# Nanobody mutations at a loop-rich site on peptidase C15

The target was peptidase C15 from Cyanophyceae, possibly a single domain of the protein. Its site consisted mostly of loops, with a few helical residues, and placed acidic side chains beside hydrophobic ones.

Target sequence: MPKTLLLTSFQTWMPHQRSNASDDLLLEIGQQNPSPSWHVLRQLPVDFELAPQKAIAHVTQLQPDVVVCCGMAESRSRLSVESRAITESEILHSTLDLQRLTAELNYTEISDDAGRFVCNALYYAMLKHLRSHQPQSHGLFVHVPILTDENRGAIVADFRVILQRLTA

Starting nanobody: QVQLVESGGGLVQAEGSLRLSCLVSGDDIDMYSLGWYRQAPGKQREFVARILLNGNILYADSVRGRFTISKDNSKKTLYLQMGSLQPEDTAVYYCRLIGYSTYWGQGTQVTVSS

This is the structural model for those sequences.
Amino acid sequence: MPKTLLLTSFQTWMPHQRSNASDDLLLEIGQQNPSPSWHVLRQLPVDFELAPQKAIAHVTQLQPDVVVCCGMAESRSRLSVESRAITESEILHSTLDLQRLTAELNYTEISDDAGRFVCNALYYAMLKHLRSHQPQSHGLFVHVPILTDENRGAIVADFRVILQRLTA
Amino acid sequence: QVQLVESGGGLVQAEGSLRLSCLVSGDDIDMYSLGWYRQAPGKQREFVARILLNGNILYADSVRGRFTISKDNSKKTLYLQMGSLQPEDTAVYYCRLIGYSTYWGQGTQVTVSS
């Protein structure tokens, strides 16, 4: 049985941004033969409280096997699959085998620093929620670089492989 | 150490106006969502207004059209302009920074007399 995925993206948060790369990526995925088991919750508000609240409400209702939260990383050049989320007092790790998930992907890396912004806050809140209320479900955070004409194909291809591996 | 100090509260007659300020020390405010909350006697603290990180502004229905939230990043100050005040607006008003860590001010009393 194919696993059910929930994919999330963020909206823009600075006036100079025409779009958010995480949302651009989900649009690309939706245009290229998406699996019917892939559900999307697009354009989460960039807010430390509203983003987790909205995402967790959706995860609670849908009960996906995996939730894949995506956010933009303007300073990175590859997809970053985040191994952990951090607060001042606690570190929560992904329960997925990230080495296996990202094996042989040339435009993807594993990161251990999701930052200290809304992306990390959403990831931490999601991992904590799943551990406490939906322990059969896995959470993942993927940082998405700015998509350019030069990298878009490779980034989308790597992300699709990740989703296919999570669905299998 | 991050500290938030509210000012501008006081006694005002109904239909009057007040401007609250919240001065932040110990950090810049540009990476926080910023908010005002209030607590009337015997009630739970309630949301009043918030500036999201993207600059979008949310208001509680009870204050929409009467209150205006704003900020000045260079002065590290959050503001609440309150107009058309009514006795039910009487409360202690708190500013709040919402980020990686969350901080509250000590509050400033607003009393609206009829």

The site centred on target residues Pro45 to Leu50, flanked by Gln11, Trp13, Arg116 and Phe117. Numbering is sequential along each chain, not by an antibody scheme. All structures and binding changes came from computational prediction, and none was measured. Each design was built from the running best and compared with it.

## 1. Leu53 and Asn56

The nanobody received phenylalanine in place of Leu53 and lysine in place of Asn56, both in CDR2. Leu53 had rested against target Val46, Phe48 and Phe117, while Asn56 had no stable contact. The predicted effect was strongly negative. No reliable binding pose emerged. The ring may have crowded the hydrophobic patch, although the lysine could also have been responsible.

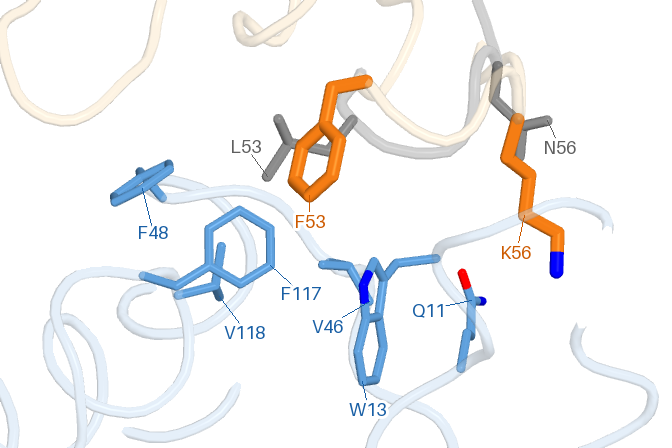
The mutations at 53 and 56 near target Gln11, Val46, Phe48 and Phe117, with old side chains gray, new ones orange and target residues blue. Dashes in these pictures mark polar contacts in a single prediction; some don't hold up in repeat predictions, and the text doesn't count them.

## 2. Ser33 and Arg96

This design put threonine in place of Ser33 (CDR1) and isoleucine in place of Arg96 (CDR3). The serine had hydrogen-bonded to target Asp47, and the arginine had formed a salt bridge with target Glu49. Together they had a large negative predicted effect. The complex could not be modelled confidently, plausibly because isoleucine cannot pair with a carboxylate.

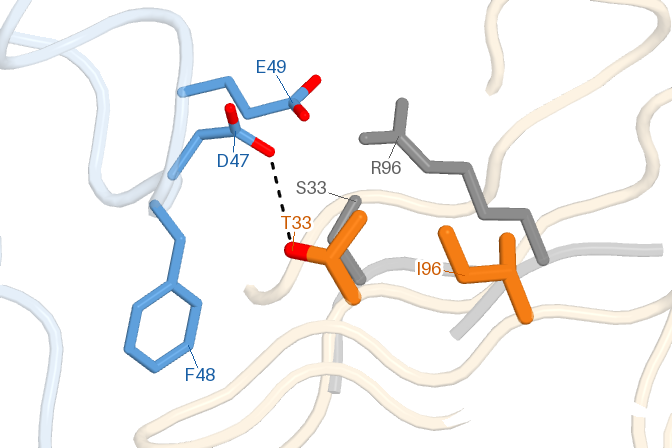
The mutations at 33 and 96 beside target Asp47, Phe48 and Glu49.

## 3. Tyr100

Phenylalanine went in place of Tyr100, a CDR3 residue that had packed against target Thr87, Glu88 and Arg116 and hydrogen-bonded to the Glu88 backbone. The predicted effect was positive, making this the running best. The ring kept its packing and added target Ile86, suggesting that nonpolar contact mattered more here than the hydrogen bond.

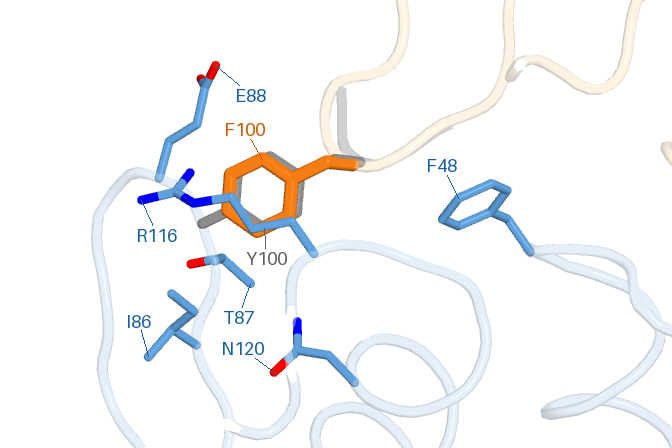
Phenylalanine in place of Tyr100, near target Ile86, Thr87, Glu88 and Arg116.

## 4. Ser33 and Phe100

Threonine in place of Ser33, the partner of target Asp47, accompanied tryptophan in place of Phe100, which lay against target residues 86–88 and Arg116. The pair's predicted effect was negative. Both positions kept their partners, but nanobody Leu53 lost target Phe48. Added bulk at either position may have shifted the binder.

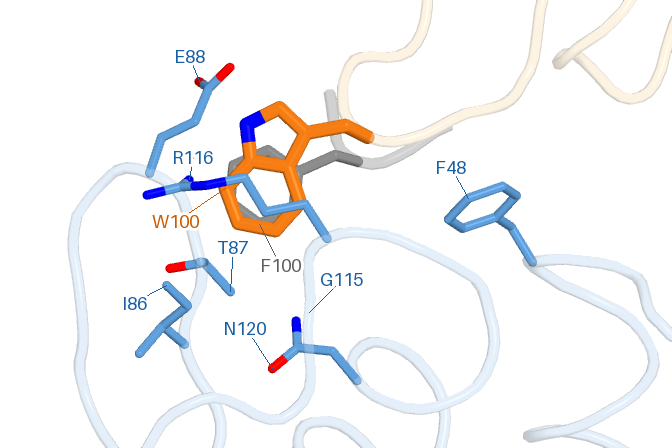
Tryptophan in place of Phe100, near target Ile86, Thr87, Glu88 and Arg116.

## 5. Ser101

The mutation was threonine in place of Ser101, which had hydrogen-bonded to target Glu88. Its predicted effect was neutral, and serine was retained. Threonine preserved the bond and added packing on Glu88, apparently to little benefit.

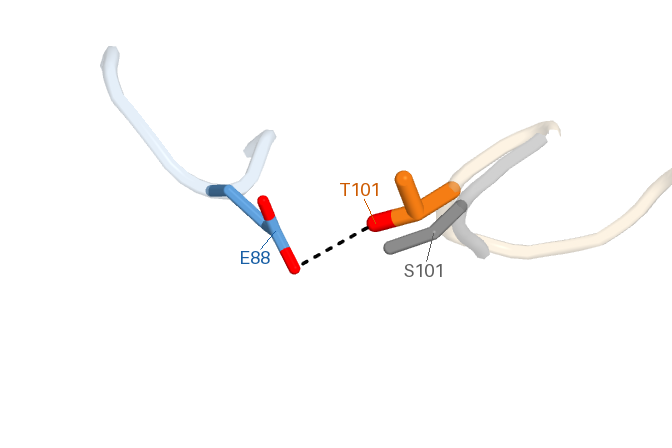
Threonine in place of Ser101, beside target Glu88.

## 6. Leu53

Isoleucine was tried in place of Leu53, against target Val46, Phe48 and Phe117. With a positive predicted effect, the design became the running best. Isoleucine kept all three contacts and gained a backbone-to-backbone hydrogen bond with Val46. Its branching near the main chain may have steadied CDR2 without adding volume.

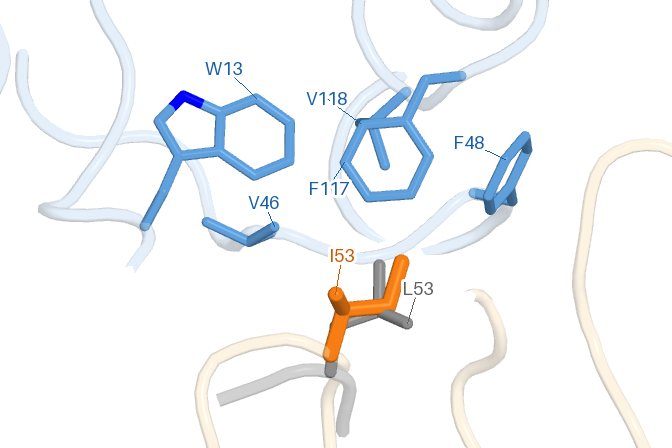
Isoleucine in place of Leu53, among target Val46, Phe48 and Phe117.

## 7. Arg96

Lysine in place of Arg96 changed the salt-bridge partner of target Glu49. The predicted effect was negligible, so arginine stayed. Lysine formed the same bridge, suggesting that either long, positively charged side chain could serve.

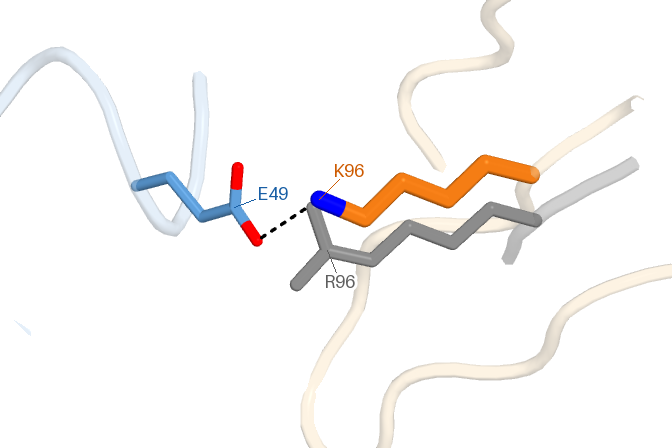
Lysine in place of Arg96, facing target Glu49.

## 8. Arg96

Histidine was next put in place of Arg96, opposite target Glu49. Here the predicted effect was strongly negative. Histidine made no lasting contact, and nanobody Ile53 lost its packing on target Val46, although Ile98 reached target Phe48. Shorter and mostly uncharged at neutral pH, histidine probably could not sustain the salt bridge.

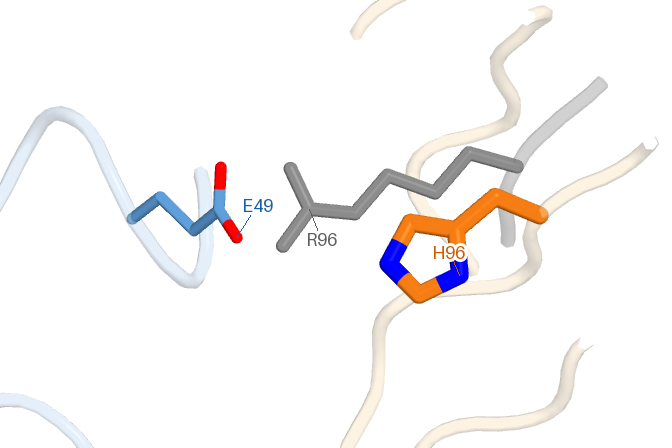
Histidine in place of Arg96, with target Glu49.

## 9. Asn56 and Gly99

This design combined serine in place of Asn56, by now hydrogen-bonded to target Gln11, with arginine in place of Gly99, which grazed target Phe48. A large negative effect was predicted. Serine only brushed Gln11, while arginine packed against target Phe48 and Phe117. Nanobody Phe100 moved from target Ile86 and Glu88 toward Phe48 and Ala121, and Ser101 lost its hydrogen bond. Either the lost Gln11 bond or a displaced CDR3 could have contributed.

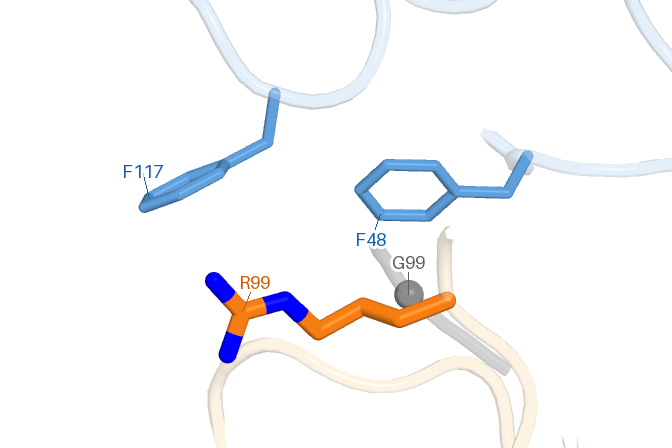
Arginine in place of Gly99, beside target Phe48 and Phe117.

## 10. Phe100 and Thr102

CDR3 received leucine in place of Phe100 and serine in place of Thr102. The phenylalanine had covered target residues 86–88 and Arg116, whereas the threonine had no consistent partner. The predicted effect was positive, and both mutations entered the running best.

Leucine packed on target Phe48 instead, and Ser102 stayed clear of the target. Nanobody Arg50 gained target Leu50 and Leu52 gained target Pro45, while Ile98 loosened from Glu49 and Ser101 lost its bond to Glu88. The binder may have settled more closely on the central stretch, though neither mutation was tested alone.

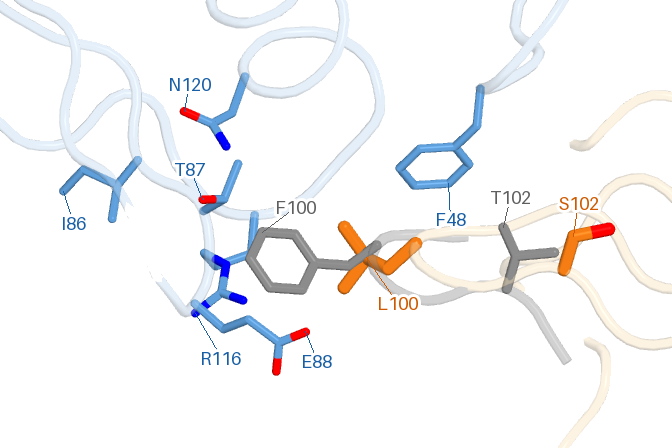
The mutations at 100 and 102, with target Phe48, Ile86, Thr87, Glu88 and Arg116.

## 11. Arg96 and Ile98

Isoleucine in place of Arg96, the partner of target Glu49, was paired with tyrosine in place of Ile98, which lightly touched target residues 47–49. The predicted effect proved strongly negative. No dependable pose was found. As in designs 2 and 8, the positive charge at 96 was gone, though tyrosine's bulk may also have mattered.

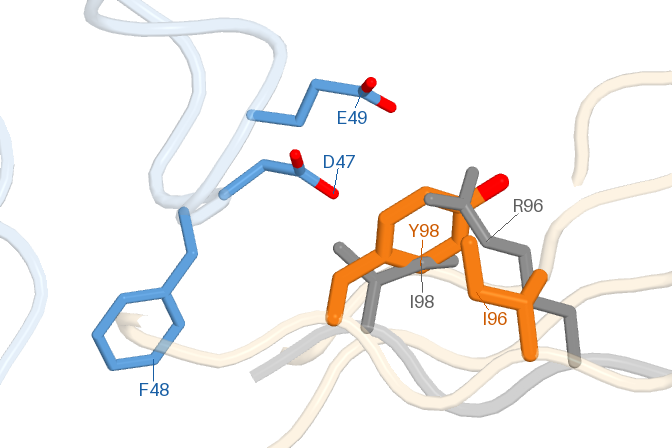
The mutations at 96 and 98 near target Asp47, Phe48 and Glu49.

## 12. Gly99

Isoleucine went in place of Gly99, at the edge of target Phe48. This single mutation had a large negative predicted effect. Isoleucine packed on Phe48 and nanobody Leu100 reached target Ala121, but Ile53 lost both Phe48 and its backbone bond to Val46, and Leu52 lost Pro45. A side chain here probably pushed CDR2 off the target or distorted CDR3.

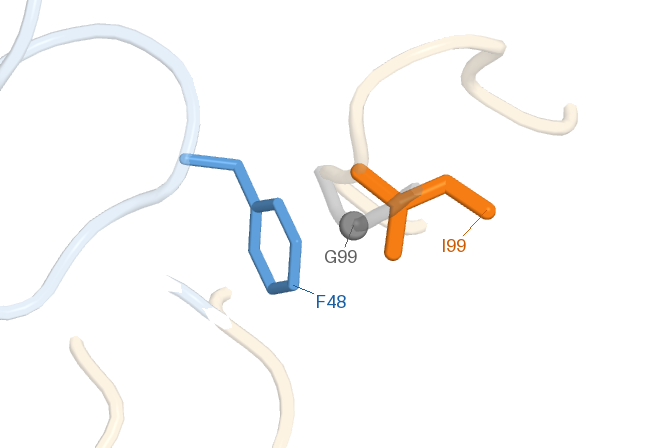
Isoleucine in place of Gly99, beside target Phe48.

## 13. Leu58

The design carried lysine in place of Leu58, a CDR2 residue in marginal contact with target Leu50. The effect was predicted to be negative. Lysine packed more fully against Leu50, so contacts alone did not explain the result. A charge beside that nonpolar residue may have been costly.

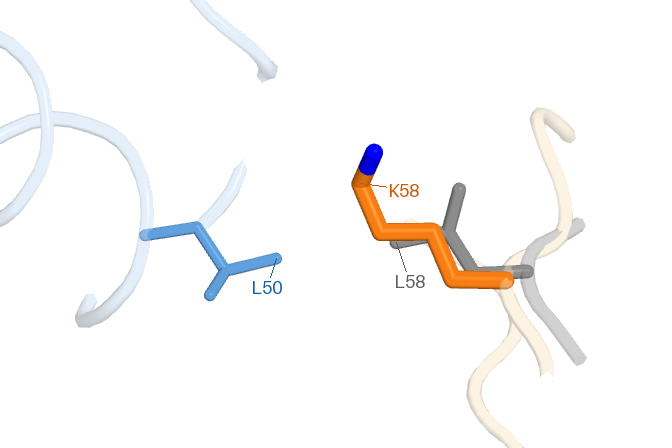
Lysine in place of Leu58, next to target Leu50.

## 14. Ile53

Tryptophan was introduced in place of Ile53, which had packed against target Val46 and Phe48 and bonded to the Val46 backbone. The predicted effect was negative and large. The binder had no credible placement, suggesting that the patch lacked room for an aromatic ring, consistent with design 1.

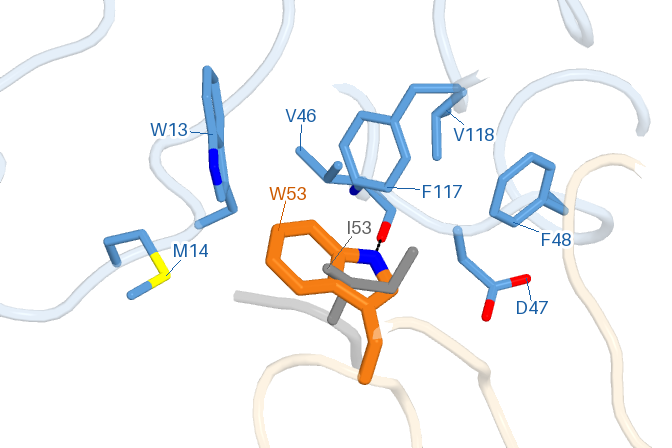
Tryptophan in place of Ile53, among target Trp13, Val46, Phe48 and Phe117.

## 15. Ile53 and Leu58

Leucine in place of Ile53, on target Val46 and Phe48, was combined with lysine in place of Leu58, near target Leu50. Their predicted effect was strongly negative, more so than for the lysine alone. Leucine kept the backbone bond and also touched target Phe117, and lysine again met Leu50. The contacts did not explain the decline, but isoleucine's advantage evidently went beyond that bond.

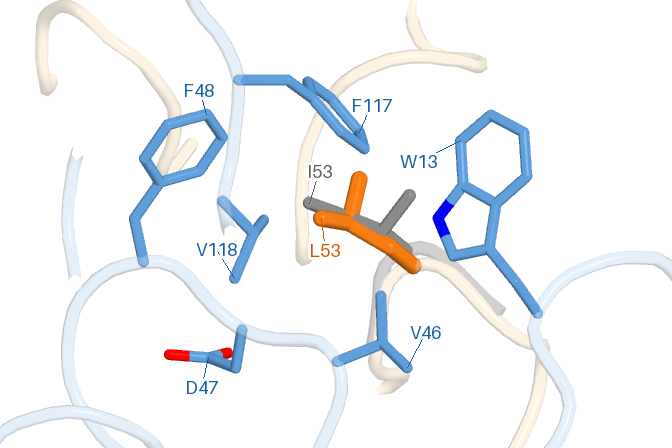
Leucine in place of Ile53, near target Val46, Phe48 and Phe117.

## 16. Leu52 and Ile98

Isoleucine in place of Leu52, which rested on target Pro45 and Asp47, came with leucine in place of Ile98, which skimmed target residues 47–49. The prediction showed a large negative effect. Ile52 kept its partners, Leu98 packed on target Phe48 and Glu49, and Leu100 reached target Arg116. However, nanobody Ile53 and Asn54 lost their backbone bond and packing, respectively, with target Val46, and Arg50 lost target Leu50. Altered branching at either position may have unseated CDR2.

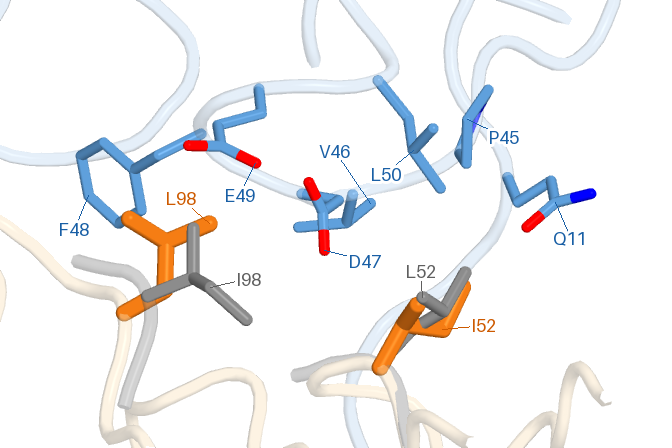
The mutations at 52 and 98 along target Pro45 to Leu50.

## The overall best design

Design 10 was best overall, with a confidently modelled interface and predicted binding far better than the start. It carried isoleucine in place of Leu53, leucine in place of Tyr100 and serine in place of Thr102.

Final nanobody: QVQLVESGGGLVQAEGSLRLSCLVSGDDIDMYSLGWYRQAPGKQREFVARILINGNILYADSVRGRFTISKDNSKKTLYLQMGSLQPEDTAVYYCRLIGLSSYWGQGTQVTVSS

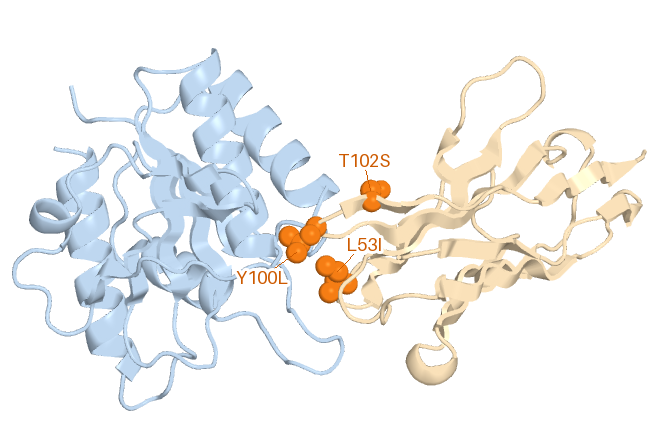
The whole final complex, with the target pale blue, the binder pale orange and side chains differing from the start as orange spheres.

## What the target wants from a binder

The predictions favored arginine or lysine at binder position 96 to pair with target Glu49. The target's acidic pair was also engaged by binder Arg50, with Ser33 bonding to Asp47. Target Val46 and Phe48 suited aliphatic side chains: isoleucine at binder 53 and, alongside Ser102, leucine at 100. Binder Leu52 covered target Pro45, Met31 covered Phe117, and the amides of Asn54 and Asn56 bonded to Gln11.

The predictions disfavored removing the charge at 96, aromatic rings at 53, bulky replacements for Gly99 and lysine at 58. Extra CDR3 contacts were not predicted to help when CDR2 lost its hold on target Val46.